# Side-chain changes in a minibinder against a DUF2795 protein

The target is a DUF2795 domain-containing protein from Actinomycetes, and the sequence used here may be a single domain of it. The site combines an early helix, a later helical stretch and the loop at the C-terminus.

Target sequence: MADDVTRTEIADHLAAVFANGAVSRSDLLIAAAGARPEVRQVLEQLPDRRYTELRQVWEDLPAIPIGL

Starting minibinder, 93 residues: SIYVEAQILYIKDGKPEILFENVYDEELKKYAPDVEVDPENVKESLEKIAEKLEPFAVDFAKKLLEQSGLTAKTIIIKFEADGETVEKEVPLN

A model of the two together, with the target as the first chain:
């Protein structure tokens, strides 16, 4: 289940979320509302902090494989 | 260890656009296992990283472009760390 979640899949749901500046964990979860439960579950484990770039998501989720 | 930011950009209508954003962490190091960043030689370290990761980045970019319905003849692989930047323009053949 969580083993199938990849950075590529997460990034697909977050493509435009940073367009207007920094976002919270809640904003990331809203952007991924249509994602598989497994993707939402992974994002729920993020600390509630300011995110300005996808690279910061990977900092906080270092075990998620790249994908493809 | 030094934090290394990684990007793949593709050339769309003569302009670079972000295709993928990543970090040079344990997942990406799988494709360049012998390369660490030397804090006294950051730029040279980034150049080695770019050289080692180029085959993976090309293969990954081709697959991601195809899955996304995008086309490009060229990508740029970019690494940034500790105020240094390395960019390498790579044709997709």
């Amino acid at each position: 289940m969580a083993d199938d979640v990849t950075r590529t899949e997460i990034a697909d749901h977050l493509a435009a979320v940073f367009a207007n500046g920094a976002v919270s964990r809640s904003d990331l979860l809203i952007a991924a509302a249509g994602a598989r439960p497994e993707v939402r579950q992974v994002l729920e484990q993020l600390p509630d902090r300011r995110y300005t770039e996808l690279r910061q998501v990977w900092e906080d989720l270092p075990a998620i494989p790249i994908g493809l | 260890s030094i934090y290394v930011e990684a990007q793949i950009l593709y050339i769309k209508d003569g302009k670079p656009e972000i295709l993928f954003e990543n970090v040079y962490d344990e997942e990406l190091k799988k494709y360049a296992p012998d390369v660490e960043v030397d804090p006294e030689n950051v730029k040279e370290s980034l150049e080695k990283i770019a050289e080692k990761l180029e085959p993976f980045a090309v293969d990954f970019a081709k697959k991601l472009l195809e899955q996304s319905g995008l086309t490009a003849k060229t990508i740029i692989i970019k690494f940034e760390a500790d105020g240094e930047t390395v960019e390498k323009e790579v044709p997709l053949n």

Nothing here is measured in an experiment: the structures and all effects on binding are computed predictions. Each design alters the best sequence so far, called the parent sequence, and is compared with it.

## F60→T

In the binder's second helix, F60 rests against target I66 and L68. What happens with threonine in its place?

The design scores far below the parent sequence, and no reliable complex is predicted. Threonine is small and partly polar, so it probably cannot cover these two hydrophobic side chains as the ring does. F60 stays.

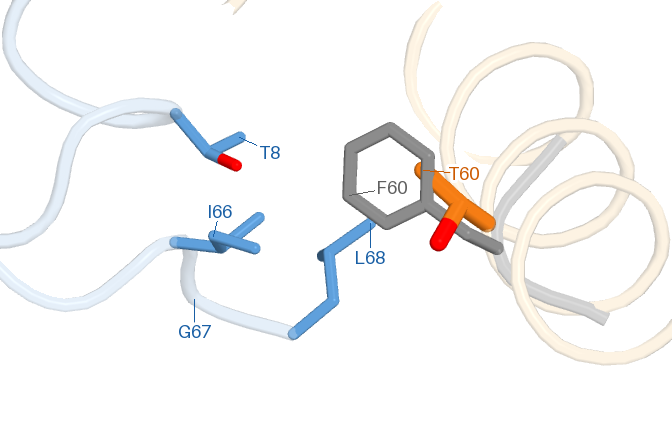
F60→T overlaid on the parent pose near target I66 and L68, with the old side chain gray, the new one orange and target residues blue. These views use one predicted model apiece and draw its polar contacts as dashes; the text follows the consensus of the predictions, so the two can differ.

## Q7→S, F60→M and K63→G

Binder Q7, on the first strand, has no steady target partner. In the second helix, F60 lies against target I66 and L68, while K63 grazes L68. How do serine, methionine and glycine at these respective positions fare?

Together they bring a large predicted loss, leaving the binder's placement uncertain. Methionine lacks the ring's flat face and glycine can destabilize a helix, but the effects cannot be separated. None of the changes is kept.

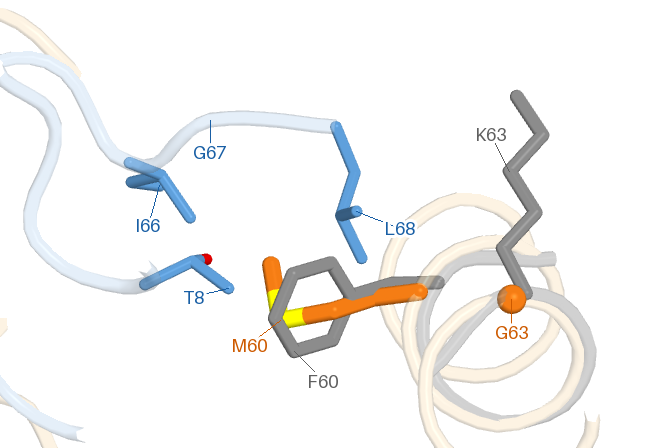
F60→M and K63→G overlaid on the parent pose near target T8, I66 and L68.

## E5→R, E27→D and Q67→N

Binder E5, on the first strand, forms a salt bridge with target R55 and sits near the like-charged target E53. E27, in the first helix, lies against target R7, I64, P65 and I66, and Q67, in the second, brushes target L68. What follows from reversing the first residue's charge and shortening the other two?

Predicted affinity decreases sharply, and no dependable pose emerges. Arginine might repel target R55, and the shorter side chains might lose contact, though this design cannot assign blame. The parent sequence stands.

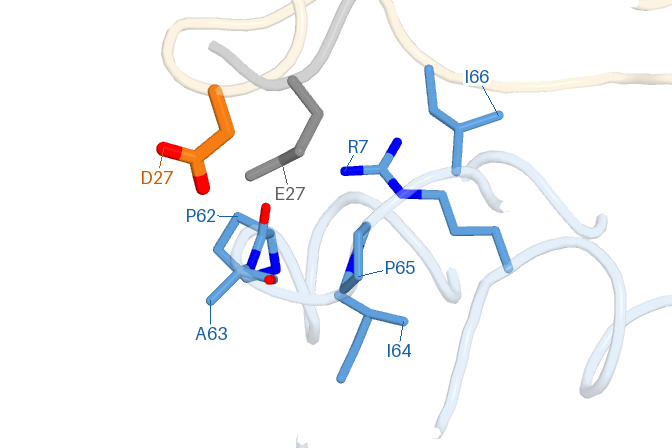
E27→D, from the combined design, overlaid on the parent pose near target R7, I64, P65 and I66.

## E27→D

What if binder E27, which touches target R7, I64, P65 and I66, becomes aspartate with nothing else changed?

This alone is predicted to weaken binding greatly, with no trustworthy pose. The charge is the same but one methylene is gone, which suggests that reach and nonpolar surface matter beside the target's loop. The change is dropped. It could account for the previous loss, although that does not show its companions to be harmless.

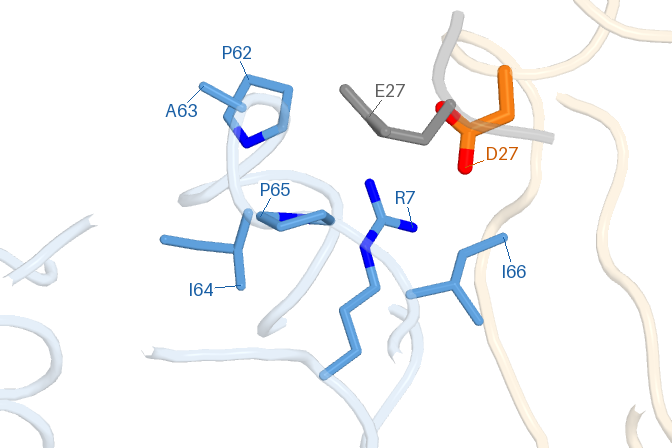
E27→D alone, overlaid on the parent pose beside target R7 and P62 through I66.

## L28→F

Binder L28, in the first helix, contacts target I66. How does a larger, aromatic side chain do here?

It is predicted to be strongly deleterious, and the binder cannot be placed with confidence. Both residues are hydrophobic, so the likely issue is shape, with leucine fitting beside I66 in a way the rigid ring does not. L28 is retained.

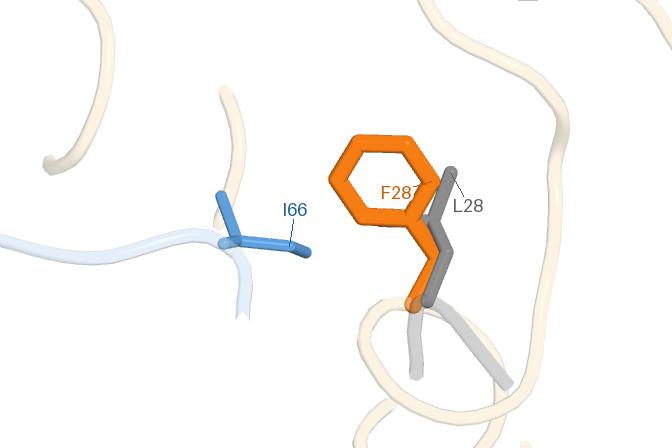
L28→F overlaid on the parent pose next to target I66.

## V23→Q

On the binder's second strand, V23 leans on target R55. What does glutamine do in its place?

The result is a large predicted loss, without a well-defined complex. Valine favors strands and offers a compact nonpolar surface to the arginine's carbon chain, and a flexible, polar glutamine may give up both advantages. V23 remains.

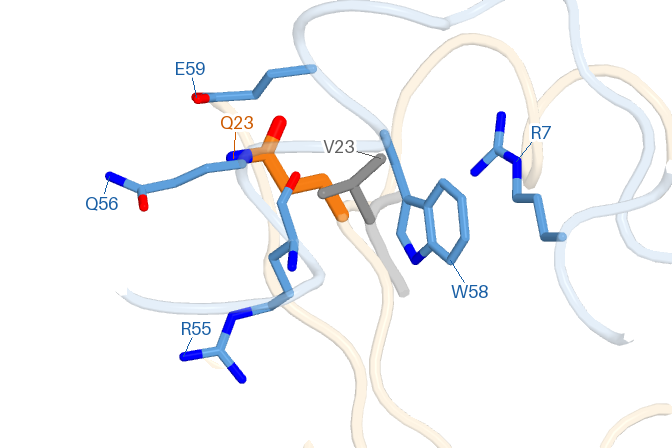
V23→Q overlaid on the parent pose among target R7, R55, W58 and E59.

## Q67→K

Binder Q67 makes only glancing contact with target L68. What is the effect of a lysine at this point in the second helix?

Predicted affinity increases. K67 forms a salt bridge with target D12, and the gain probably comes from trading a marginal contact for a charge pair within reach of a long side chain. This design becomes the parent sequence.

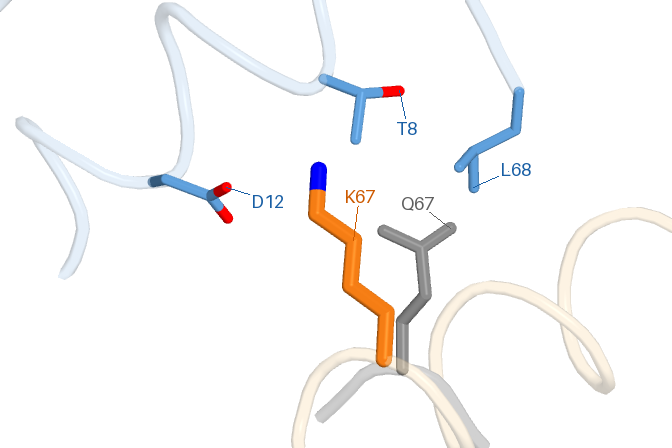
Q67→K with target T8, D12 and L68.

## Q7→D

In the current parent sequence, binder Q7 just brushes target R55. How does a negatively charged aspartate fare there?

The design scores far below its parent and yields no reliable pose. An acid near an arginine looks reasonable, and the contacts do not explain the loss. The change is not adopted here.

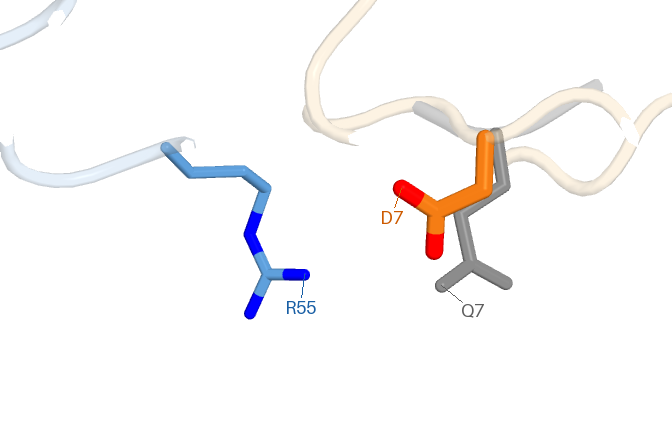
Q7→D overlaid on the parent pose near target R55.

## S68→K

Binder S68, in the second helix, has no consistent contact with the target. What does a second lysine beside K67 do?

The change is predicted to be neutral. K68 only grazes target D12, perhaps adding little because binder K67 already pairs with that acid. The parent sequence is unchanged.

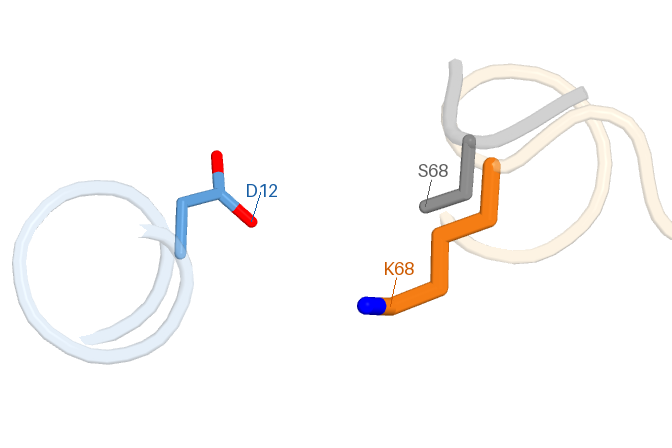
S68→K with target D12.

## L28→V

What happens when binder L28, seated against target I66, becomes the smaller valine?

Binding is predicted to weaken severely, and the pose becomes uncertain. Valine has less reach and suits a helix less well. Since phenylalanine also fares poorly, the position appears to need leucine's particular size and shape, and leucine stays.

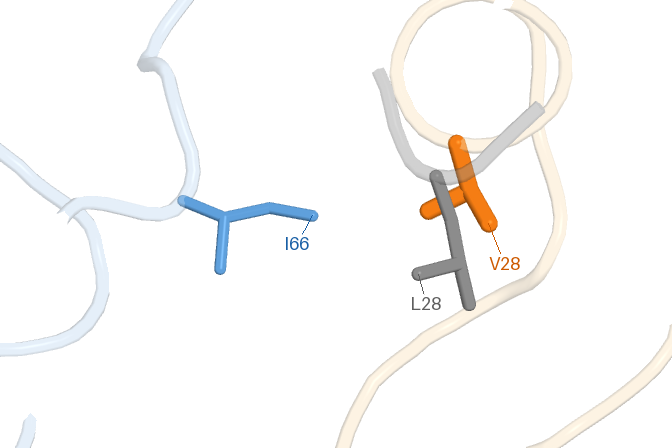
L28→V overlaid on the parent pose next to target I66.

## Q7→D, E27→F and S68→K

Binder Q7 lightly touches target R55, E27 now rests on target R7, I64 and P65, and S68 has no steady partner. How do aspartate, phenylalanine and lysine at these positions behave together?

The combination scores above the parent sequence, and all three changes carry forward. D7 forms a salt bridge with target R55, F27 spreads over target R7, A63, I64, P65 and I66, and K68 makes no lasting contact.

A hydrophobic ring plausibly suits this largely nonpolar loop, but E27→F is not tested alone and cannot take sole credit. Q7→D is a large predicted loss by itself, so its effect seems to depend on the surrounding sequence.

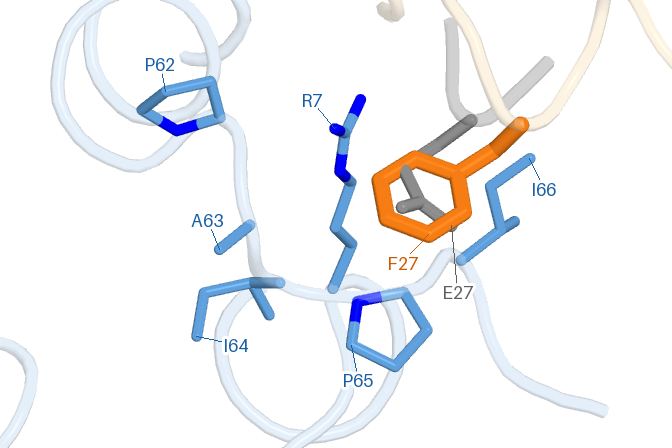
E27→F with target R7, A63, I64, P65 and I66.

## K67→G

Binder K67 pairs with target D12. What comes of replacing it with glycine?

Predicted affinity decreases steeply, and no convincing complex is found. Glycine cannot make the salt bridge and may also loosen the second helix, so either effect could contribute. K67 is kept.

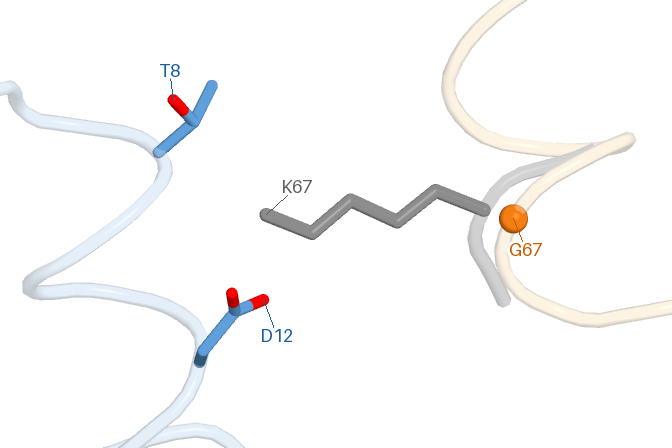
K67→G overlaid on the parent pose near target T8 and D12.

## Y3→E

In a loop near the binder's N-terminus, Y3 lies against target E59 and hydrogen-bonds to it. How does glutamate compare?

It is predicted to be highly deleterious, leaving the binding arrangement unresolved. The change removes the ring and its hydrogen-bond donor, and probably sets one negative charge against another. Y3 stays.

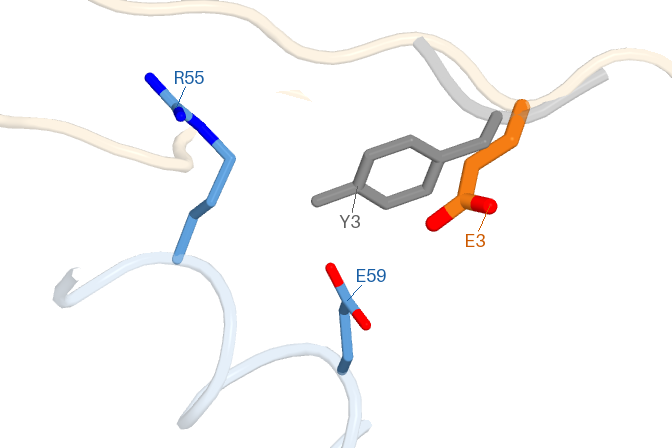
Y3→E overlaid on the parent pose near target R55 and E59.

## E5→Y, F20→A and K67→R

Binder E5 and K67 form salt bridges with target R55 and D12, respectively, while F20, on the second strand, covers target R7 and T8. What results from changing all three?

The design falls far below the parent sequence in score, has no dependable pose and is set aside. Tyrosine removes a charge, alanine removes a broad packing surface, and arginine keeps its position's charge with a different geometry. Any of these could contribute.

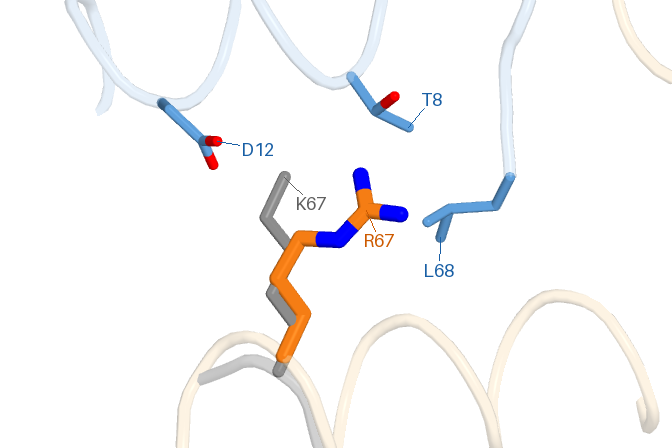
K67→R overlaid on the parent pose near target T8, D12 and L68.

## F27→L

Binder F27 touches target R7 and the loop from A63 to I66. What happens when leucine replaces the ring?

The change is a predicted gain and joins the parent sequence. L27 contacts just target P65 and I66, so a wider spread of contacts need not score higher. Leucine may fit this nonpolar patch more comfortably while also favoring the binder's helix.

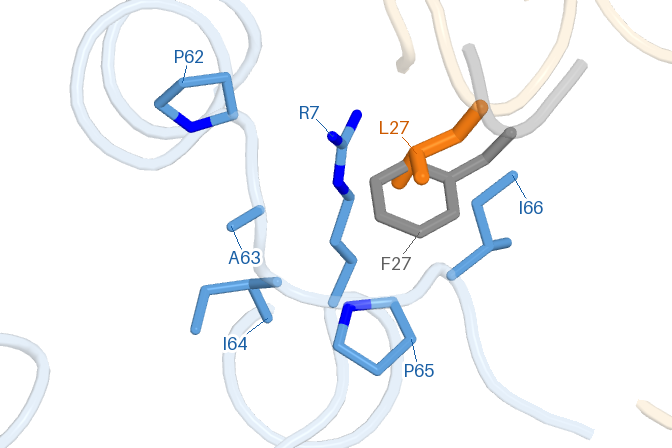
F27→L with target R7 and P62 through I66.

## E21→L

On the second strand, binder E21 lies along target R55 and makes a backbone hydrogen bond to target W58. What does leucine do at this position?

It is predicted to weaken binding greatly, with no secure pose, so E21 is retained. Leucine could in principle make the same backbone bond, which points to the side chain. Glutamate may better suit the positively charged surroundings of R55.

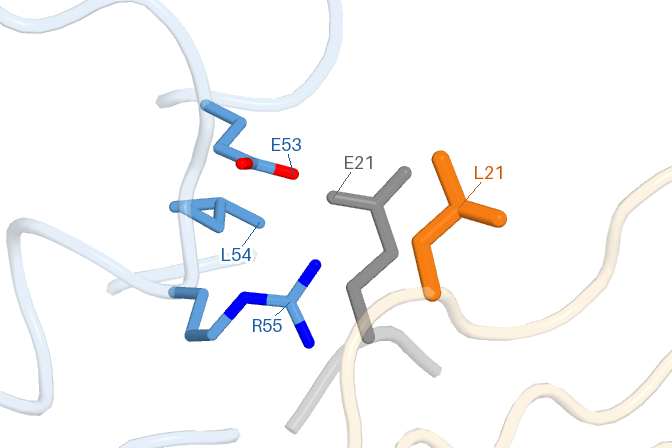
E21→L with target E53, L54 and R55.

## The highest-ranked design

The best design carries Q7→D, E27→L, Q67→K and S68→K. It scores far above the starting sequence, and its interface is predicted with confidence.

Final sequence: SIYVEADILYIKDGKPEILFENVYDELLKKYAPDVEVDPENVKESLEKIAEKLEPFAVDFAKKLLEKKGLTAKTIIIKFEADGETVEKEVPLN

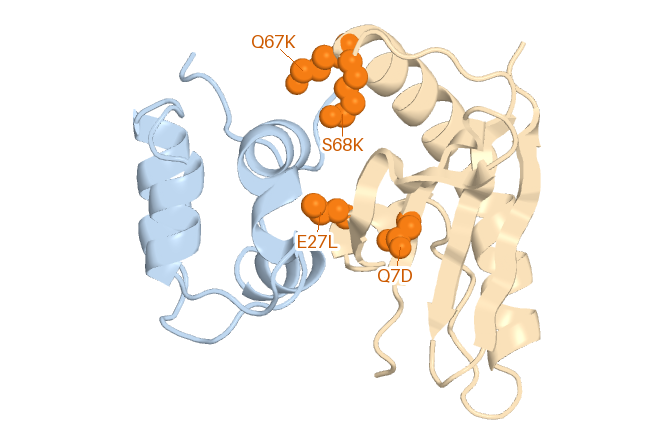
The whole final complex, with the target pale blue, the binder pale orange and side chains that differ from the start as orange spheres.

## What this target wants from a binder

The predictions favor well-fitted hydrophobic side chains against the target's C-terminal loop. Binder L27, L28, F56 and F60 gather around target I66, while F60, K63 and L64 meet target L68. Leucine ranks best of the residues tried at binder positions 27 and 28, as phenylalanine does at 60.

Around this patch, they favor complementary charges and hydrogen bonds. Binder K67 pairs with target D12, as does K68 in the final model, although S68→K alone is predicted to be neutral. Target R55 is met by binder E5, D7, E21 and V23, with D7 favored only in combination, and binder Y3 engages target E59. Binder F20, N22 and D25 contact target R7, but their individual contributions are untested.

The predictions argue against short side chains at binder positions 27, 28 and 60, phenylalanine at 28, glutamine at 23, glutamate at 3, leucine at 21 and glycine at 67.